# A nanobody against a Micromonospora flavin reductase

The target was a flavin reductase from Micromonospora, possibly a single domain of it.

Target: MVPADDRRRGACGRTAAPLMPHANPHLPVRPIWLCRACGHPWPCGAARLTLLVEYRGNRTALLIYLATLKEEAAAQLTELTPATPPVNLTDRFLAWARARG

Starting nanobody, numbered sequentially: QVQLVETGGGLVQAGGSLRLSCAASGRTFSTYAMAWFRQAPGTEREFVALIFRDGKTVYADSVKGRFVISRDNDKNMAYLQMNSLKSEDTAIYYCGAYPGSVFTGGYVGPDSIYWGQGTQVTVSS

Co-folded model of the target and the binder:
Amino acid sequence: MVPADDRRRGACGRTAAPLMPHANPHLPVRPIWLCRACGHPWPCGAARLTLLVEYRGNRTALLIYLATLKEEAAAQLTELTPATPPVNLTDRFLAWARARG
Amino acid sequence: QVQLVETGGGLVQAGGSLRLSCAASGRTFSTYAMAWFRQAPGTEREFVALIFRDGKTVYADSVKGRFVISRDNDKNMAYLQMNSLKSEDTAIYYCGAYPGSVFTGGYVGPDSIYWGQGTQVTVSS
């Protein structure tokens, strides 16, 4: 466990302040929304696994967070390529996180 | 299917300039966005720059103002002009080609993005 205060992480416990740069290197590059580490569209496979672990037992919170990111990505990608605005971001951002039921 | 070959890497003094080229072979180069990523020893690969098929560009903050990405669709080439080079720019630079569906949300598997083998850039102080 970690007292996550000002985010000094290491042997004496703390956050994983996400907090720390490169603690999870599979973060999106705004405004193009590629993974900064592997170059695949974000969320990449590694990012998806990290998010599923982080939000274990908390699917609704994960879906709300991903929906927020999808709206940000839609706005940014539309501004970059207005002639070909994004149309299928719901599948990219949300489908892999939905429960099957 | 696209094959990519980077050239133009080498040793350069800090403050100097270098131009990387990425030659693409295969169909429909003009429909791809082209990008550069780099990887220094002991680090994760990181994004450098991307140019869309319509010419719009995006840069990582660490290179903005110093690097210029461009493309020549008639020659199937993408370029990275690197100016004011610093020792932290030392890395293997990789060219990537992205189908437009990556940005429109269409379904793309990892095998739809193409990468070159990389070219080494070394900036000496």
């Amino acid at each position: 466990m970690v007292p996550a205060d000002d985010r000094r992480r290491g042997a004496c416990g703390r956050t994983a302040a996400p907090l720390m740069p490169h603690a999870n290197p599979h973060l999106p590059v705004r405004p193009i929304w590629l993974c900064r580490a592997c170059g695949h569209p974000w969320p990449c496979g590694a990012a998806r696994l990290t998010l599923l672990v982080e939000y274990r037992g908390n699917r609704t919170a994960l879906l709300i967070y991903l929906a927020t990111l999808k709206e940000e990505a839609a706005a940014q990608l539309t501004e970059l390529t207005p002639a070909t605005p994004p149309v299928n971001l719901t599948d990219r951002f949300l489908a892999w996180a939905r429960a099957r039921g | 299917q696209v094959q990519l070959v980077e050239t133009g890497g080498g040793l350069v003094q800090a403050g100097g300039s270098l131009r990387l080229s990425c030659a693409a072979s295969g169909r429909t180069f003009s429909t791809y966005a082209m990008a550069w990523f780099r990887q220094a020893p002991g680090t994760e690969r990181e994004f450098v720059a991307l140019i869309f098929r319509d010419g719009k560009t995006v840069y990582a903050d660490s290179v903005k103002g110093r690097f210029v990405i461009s493309r020549d669709n008639d020659k199937n080439m993408a370029y990275l002009q690197m100016n004011s080079l610093k020792s932290e720019d030392t890395a293997i630079y990789y060219c990537g080609a992205y189908p437009g569906s990556v940005f429109t949300g269409g379904y793309v598997g990892p095998d739809s993005i193409y990468w070159g083998q990389g070219t080494q850039v070394t900036v000496s102080s």

All structures and outcomes were computed, and none was confirmed by experiment.

## CDR1 and CDR2

The first variant, F29S/Y32D, replaced two CDR1 residues that had no steady contact with the target. The binder's predicted hold tightened greatly, and both changes were carried forward. Neither new residue made a steady contact either, and the small shifts elsewhere did not explain the gain.

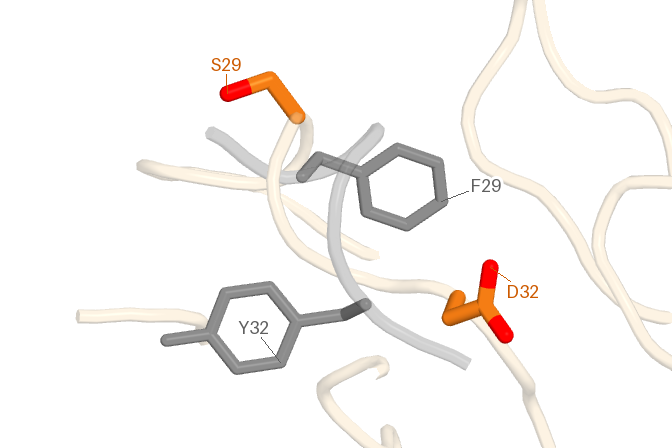
F29S/Y32D, with no target residue close enough to draw; close-ups show old side chains in gray, new ones in orange and target residues in blue. Each close-up shows one of several predicted models, with close polar atoms joined by dashes; the text counts only contacts that most of the models share.

In F52W/I113L, the original F52 of CDR2 lay against target I32 and L80, and I113 of CDR3 against target H40. Predicted association was weaker than for the best design so far. W52 kept the same partners, L113 added target G39, and binder S112 hydrogen-bonded to H40. These additions left the loss unexplained, although tryptophan may have fitted less well.

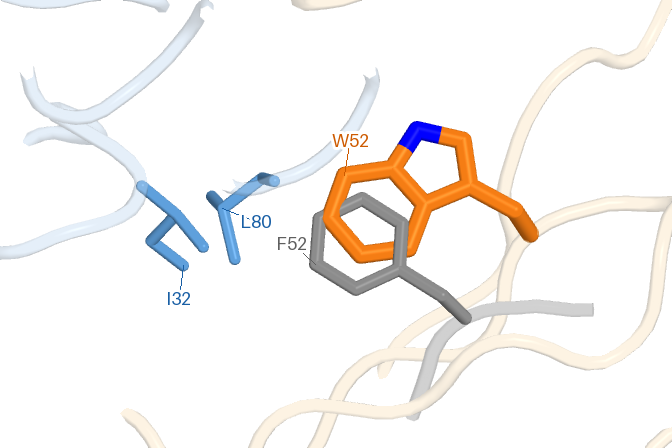
F52W beside target I32 and L80.

## CDR3 and the aromatic contacts

Y98L/T104V altered two CDR3 residues. Y98 touched target L34 and G39 and hydrogen-bonded to the G39 backbone, while T104 touched target T84 and formed a backbone-to-backbone hydrogen bond with V87. The pair was expected to weaken binding greatly. V104 preserved its predecessor's contacts, but L98 kept only L34, pointing to the lost G39 interactions as the likely cost.

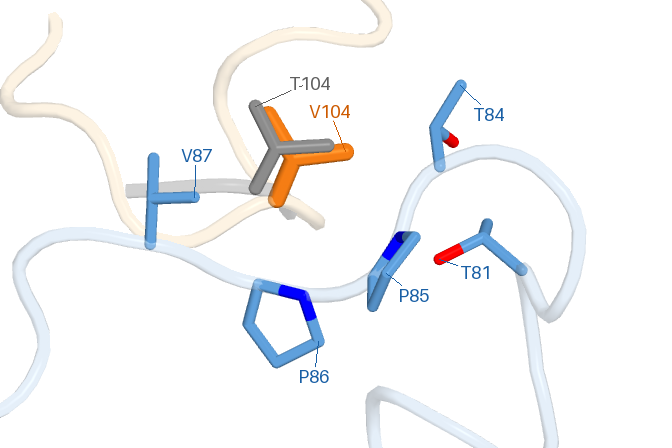
T104V near target T81, T84 and V87.

F52H/Y107W changed the ring resting on target I32 and L80, along with a CDR3 tyrosine that lacked steady contacts. Predicted affinity fell far below that of the best design so far. W107 reached target P41, R48 and R92, but H52 had no steady partner and binder F103 lost target L34. The smaller, more polar histidine probably suited the hydrophobic patch poorly.

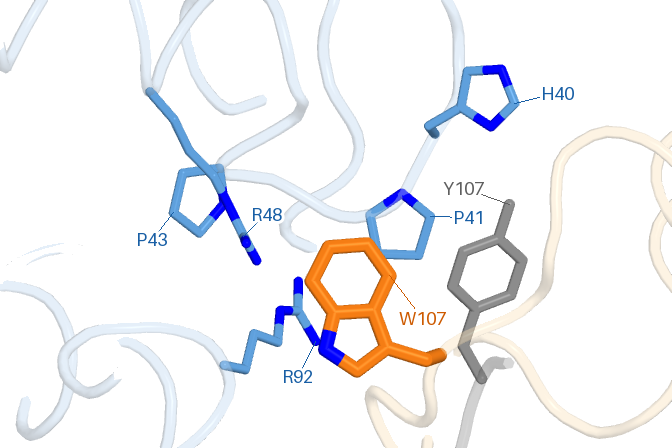
Y107W near target P41, R48 and R92.

Y98M/T104V again replaced the tyrosine bonded to target G39 and the threonine against target T84. The modelled hold loosened greatly. V104 added target T81 and binder E44 bonded to target H26, yet M98 retained only L34. Like leucine, methionine offered a hydrophobic surface but no hydroxyl, plausibly the same deficiency.

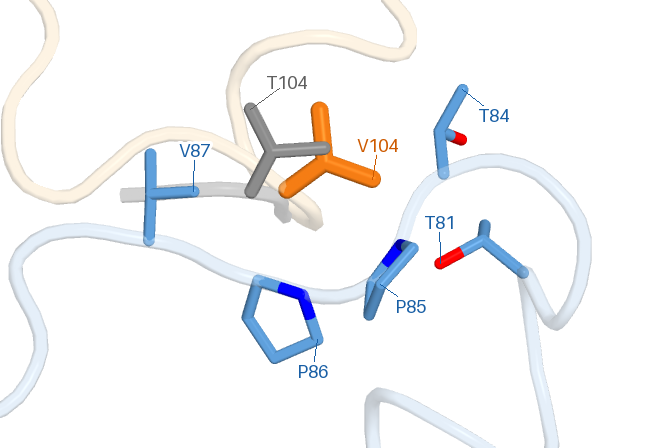
T104V beside target T81 and T84.

Y107S/P110S replaced CDR3 residues at the margin, where Y107 had no steady partner and P110 only grazed target H40. Predicted association was on par with the best design so far, and the variant was not retained. S107 brushed target N88 and S110 made no steady contact, suggesting that little depended on these side chains.

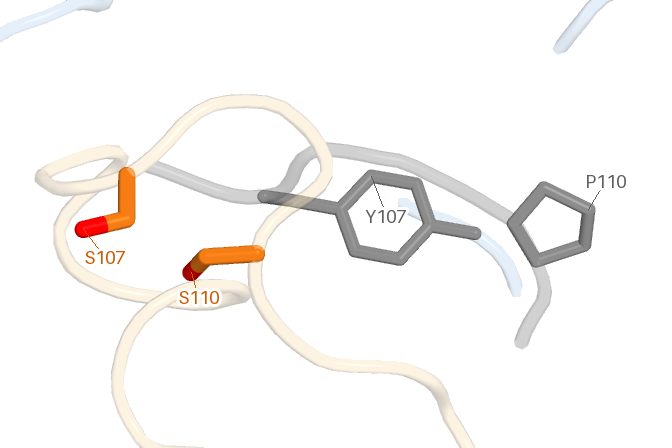
Y107S/P110S, with the old binder overlaid on the new pose and no target residue close enough to draw.

F52Y/V58R/V102I involved F52 on target I32 and L80, V58 on target P31 and I32, and V102, which lightly touched target L34, P41 and R92. Binding was expected to weaken greatly. The complex could not be modelled with confidence, so new contacts were unknown. A hydroxyl and a charge may have been unwelcome on the nonpolar surface around I32.

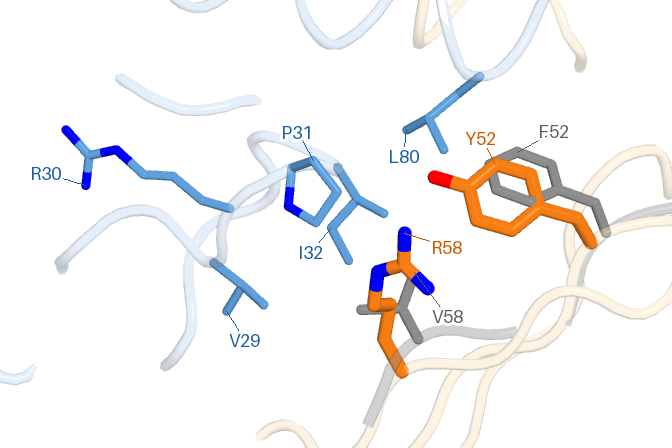
V58R and F52Y near target P31, I32 and L80.

## CDR3 beside target T81 to V87

D32Y/G100E/T104V restored the CDR1 tyrosine and altered CDR3; of the outgoing residues, only T104 made steady contacts, with target T84 and V87. Predicted affinity declined. Y32 and E100 found no steady partners, while V104 added target T81. Binder L50 and F52 lost target I32, and F47 lost target R36, so a shift in seating may have been responsible.

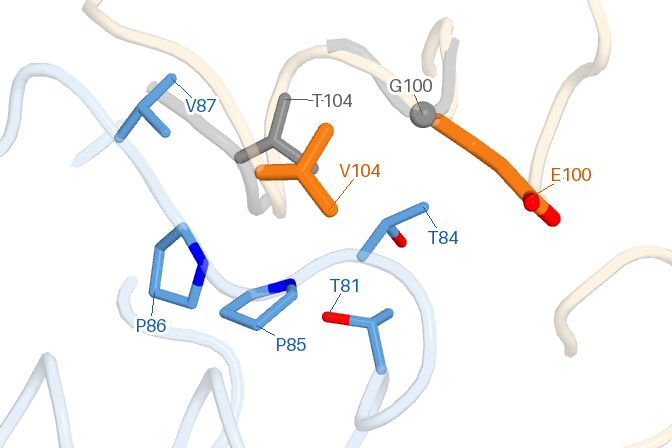
T104V and G100E near target T81, T84 and V87.

With F103I/T104I, which replaced residues touching target L34 and target T84 and V87, respectively, the predicted hold loosened. I103 still met L34, but I104 touched only target T81 and lost the backbone bond to V87. The bulkier side chain at 104 may have displaced the loop.

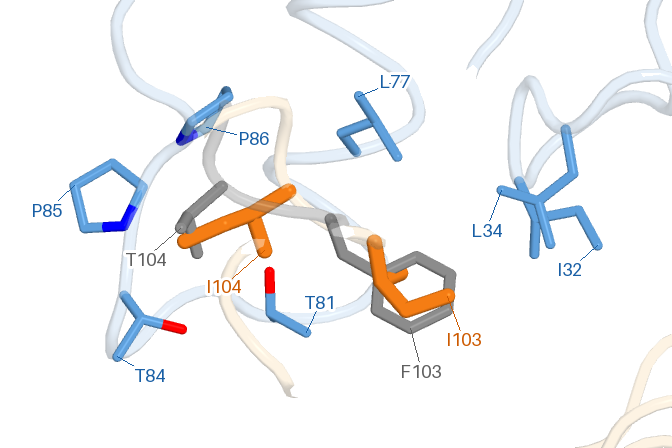
T104I and F103I near target L34, T81 and T84.

F52N/Y98I/G105A removed the rings lying on target I32 and L80 and on L34 and G39, plus a glycine that grazed target V87 and N88. Predicted association was strongly disfavored relative to the best design so far. No reliable pose emerged. Losing both aromatic contacts was a plausible cause, though the changes could not be separated.

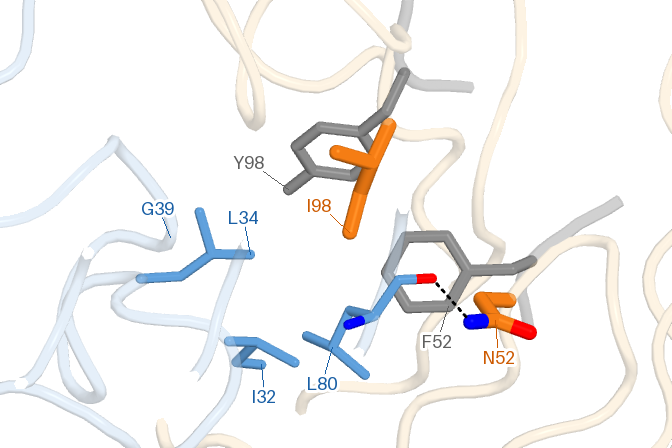
Y98I and F52N near target I32, L34, G39 and L80.

P99S/G100E/T104V changed two CDR3 residues without steady contacts and the threonine that met target T84 and V87. It was expected to improve binding and became the best design so far, with all three changes carried forward. S99 made no steady contact and V104 kept the threonine's interactions. E100 now lay against target T81 and hydrogen-bonded to T84, while binder V108 settled onto target H40 and P41.

G100E/T104V had fared worse alongside D32Y. Removing the proline may have freed the loop to position the glutamate, but keeping D32 could also have mattered.

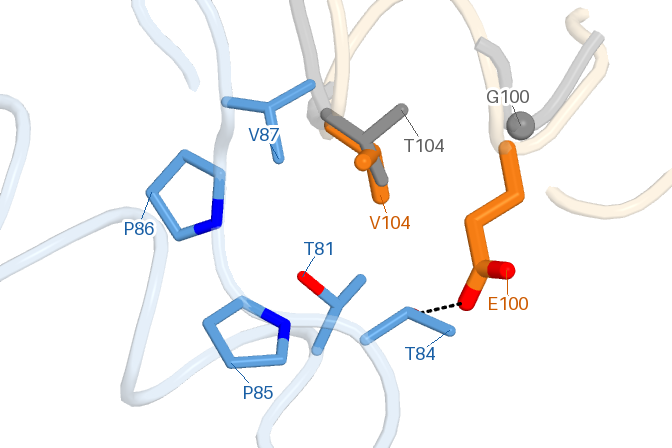
T104V and G100E beside target T81, T84 and V87.

F52G/E100R removed the ring on target I32 and L80 and reversed the charge of the residue touching target T81 and T84. Predicted affinity dropped far below that of the new best design. G52 had no steady contact and R100 merely brushed T84. Binder K56 also lost a hydrogen bond to the target L80 backbone, and F103 lost target I32. Both the vacated hydrophobic patch and the missing polar bonds probably contributed.

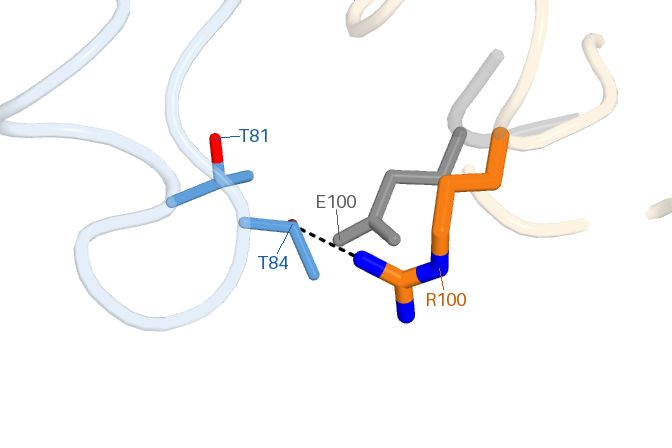
E100R near target T81 and T84.

## Contacts around target I32, H40 and V87

In L50I/I113R, the original L50 rested on target I32 and I113 on target H40. The modelled hold loosened. Both replacements kept those partners, but binder V108 lost H40. The long, charged arginine may have disturbed the packing there, although an effect of branching at 50 could not be excluded.

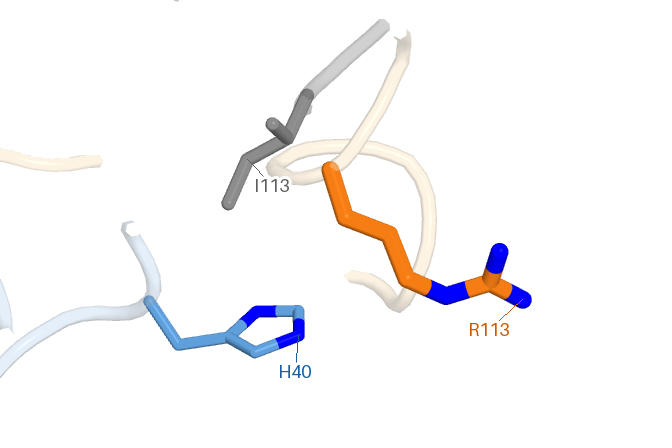
I113R beside target H40, with the old binder overlaid on the new pose.

V104A/G105F shrank the valine that touched target T84 and bonded to the V87 backbone, and enlarged a glycine that grazed V87. Predicted association matched the best design so far, which stayed unchanged. A104 lost T84 but kept the backbone bond, and F105 lay against V87. The new contact may have offset the lost one, or neither mattered much.

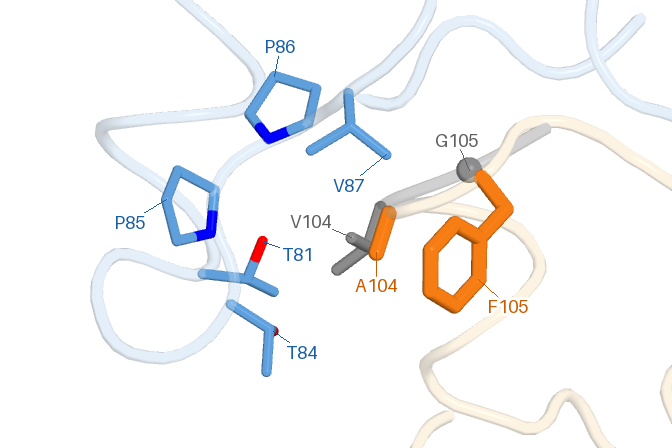
V104A/G105F near target T84 and V87.

V108P/G109S replaced the valine on target H40 and P41 and a glycine without steady contacts. It was expected to leave binding about the same and was not retained. P108 kept P41 alone and S109 found no steady partner, suggesting that the H40 contact from 108 was dispensable here.

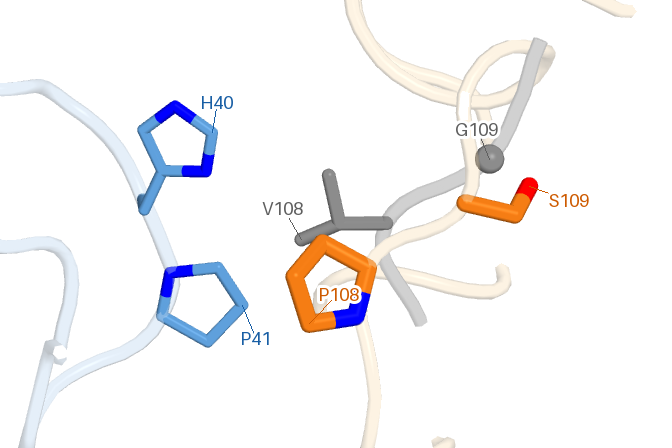
V108P/G109S near target H40 and P41.

Y98V/V108T replaced the tyrosine on target L34 and G39 and the valine on target H40 and P41. Predicted affinity declined steeply. The pose was too uncertain to assign contacts. Valine could supply neither the reach nor the hydroxyl of tyrosine, consistent with the other replacements at 98, though polar T108 may have added to the loss.

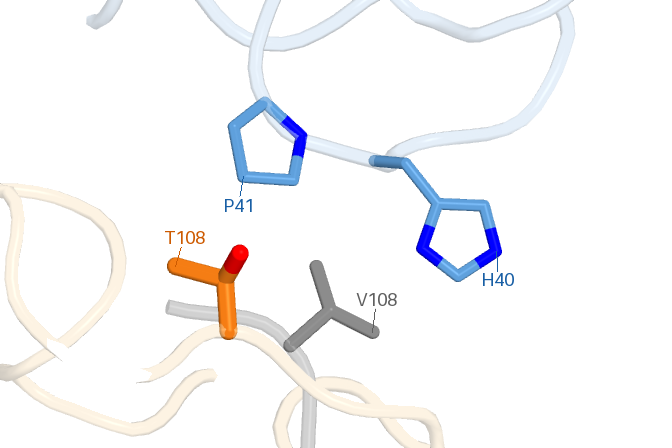
V108T near target H40 and P41.

## What the target wanted from a binder

The best design overall carried F29S/Y32D/P99S/G100E/T104V. It had a confidently modelled interface and was predicted to bind far better than the starting nanobody.

Final sequence: QVQLVETGGGLVQAGGSLRLSCAASGRTSSTDAMAWFRQAPGTEREFVALIFRDGKTVYADSVKGRFVISRDNDKNMAYLQMNSLKSEDTAIYYCGAYSESVFVGGYVGPDSIYWGQGTQVTVSS

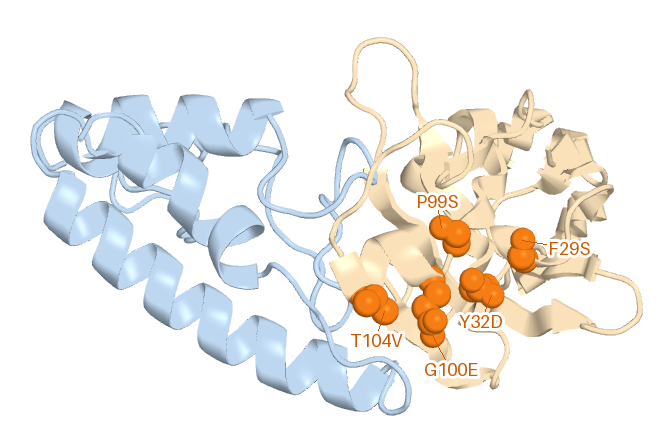
The final complex, with the target in pale blue, the binder in pale orange and side chains that differ from the start as orange spheres.

The predictions favored nonpolar cover for target V29, P31, I32, L34 and L80, supplied by binder F47, L50, F52, V58 and F103, with F47 also bonding to the target R36 backbone. They most consistently favored phenylalanine at binder position 52 and tyrosine at 98, where it both touched target L34 and bonded to G39. Every variant replacing either fared worse, although each carried other changes.

In CDR3, the predictions favored E100 toward target T81 and T84 when accompanied by S99 and V104, a modestly sized residue at 104 that preserved the backbone bond to target V87, and nonpolar side chains at 108 and 113 near target P41 and H40. In CDR1 they favored S29 with D32, for reasons the contacts did not reveal. Binder positions 105 and 107 to 110 tolerated some substitution. The combinations to avoid were those that stripped away the rings at 52 or 98, put polar groups on the I32 patch, or placed arginine at 100 or 113.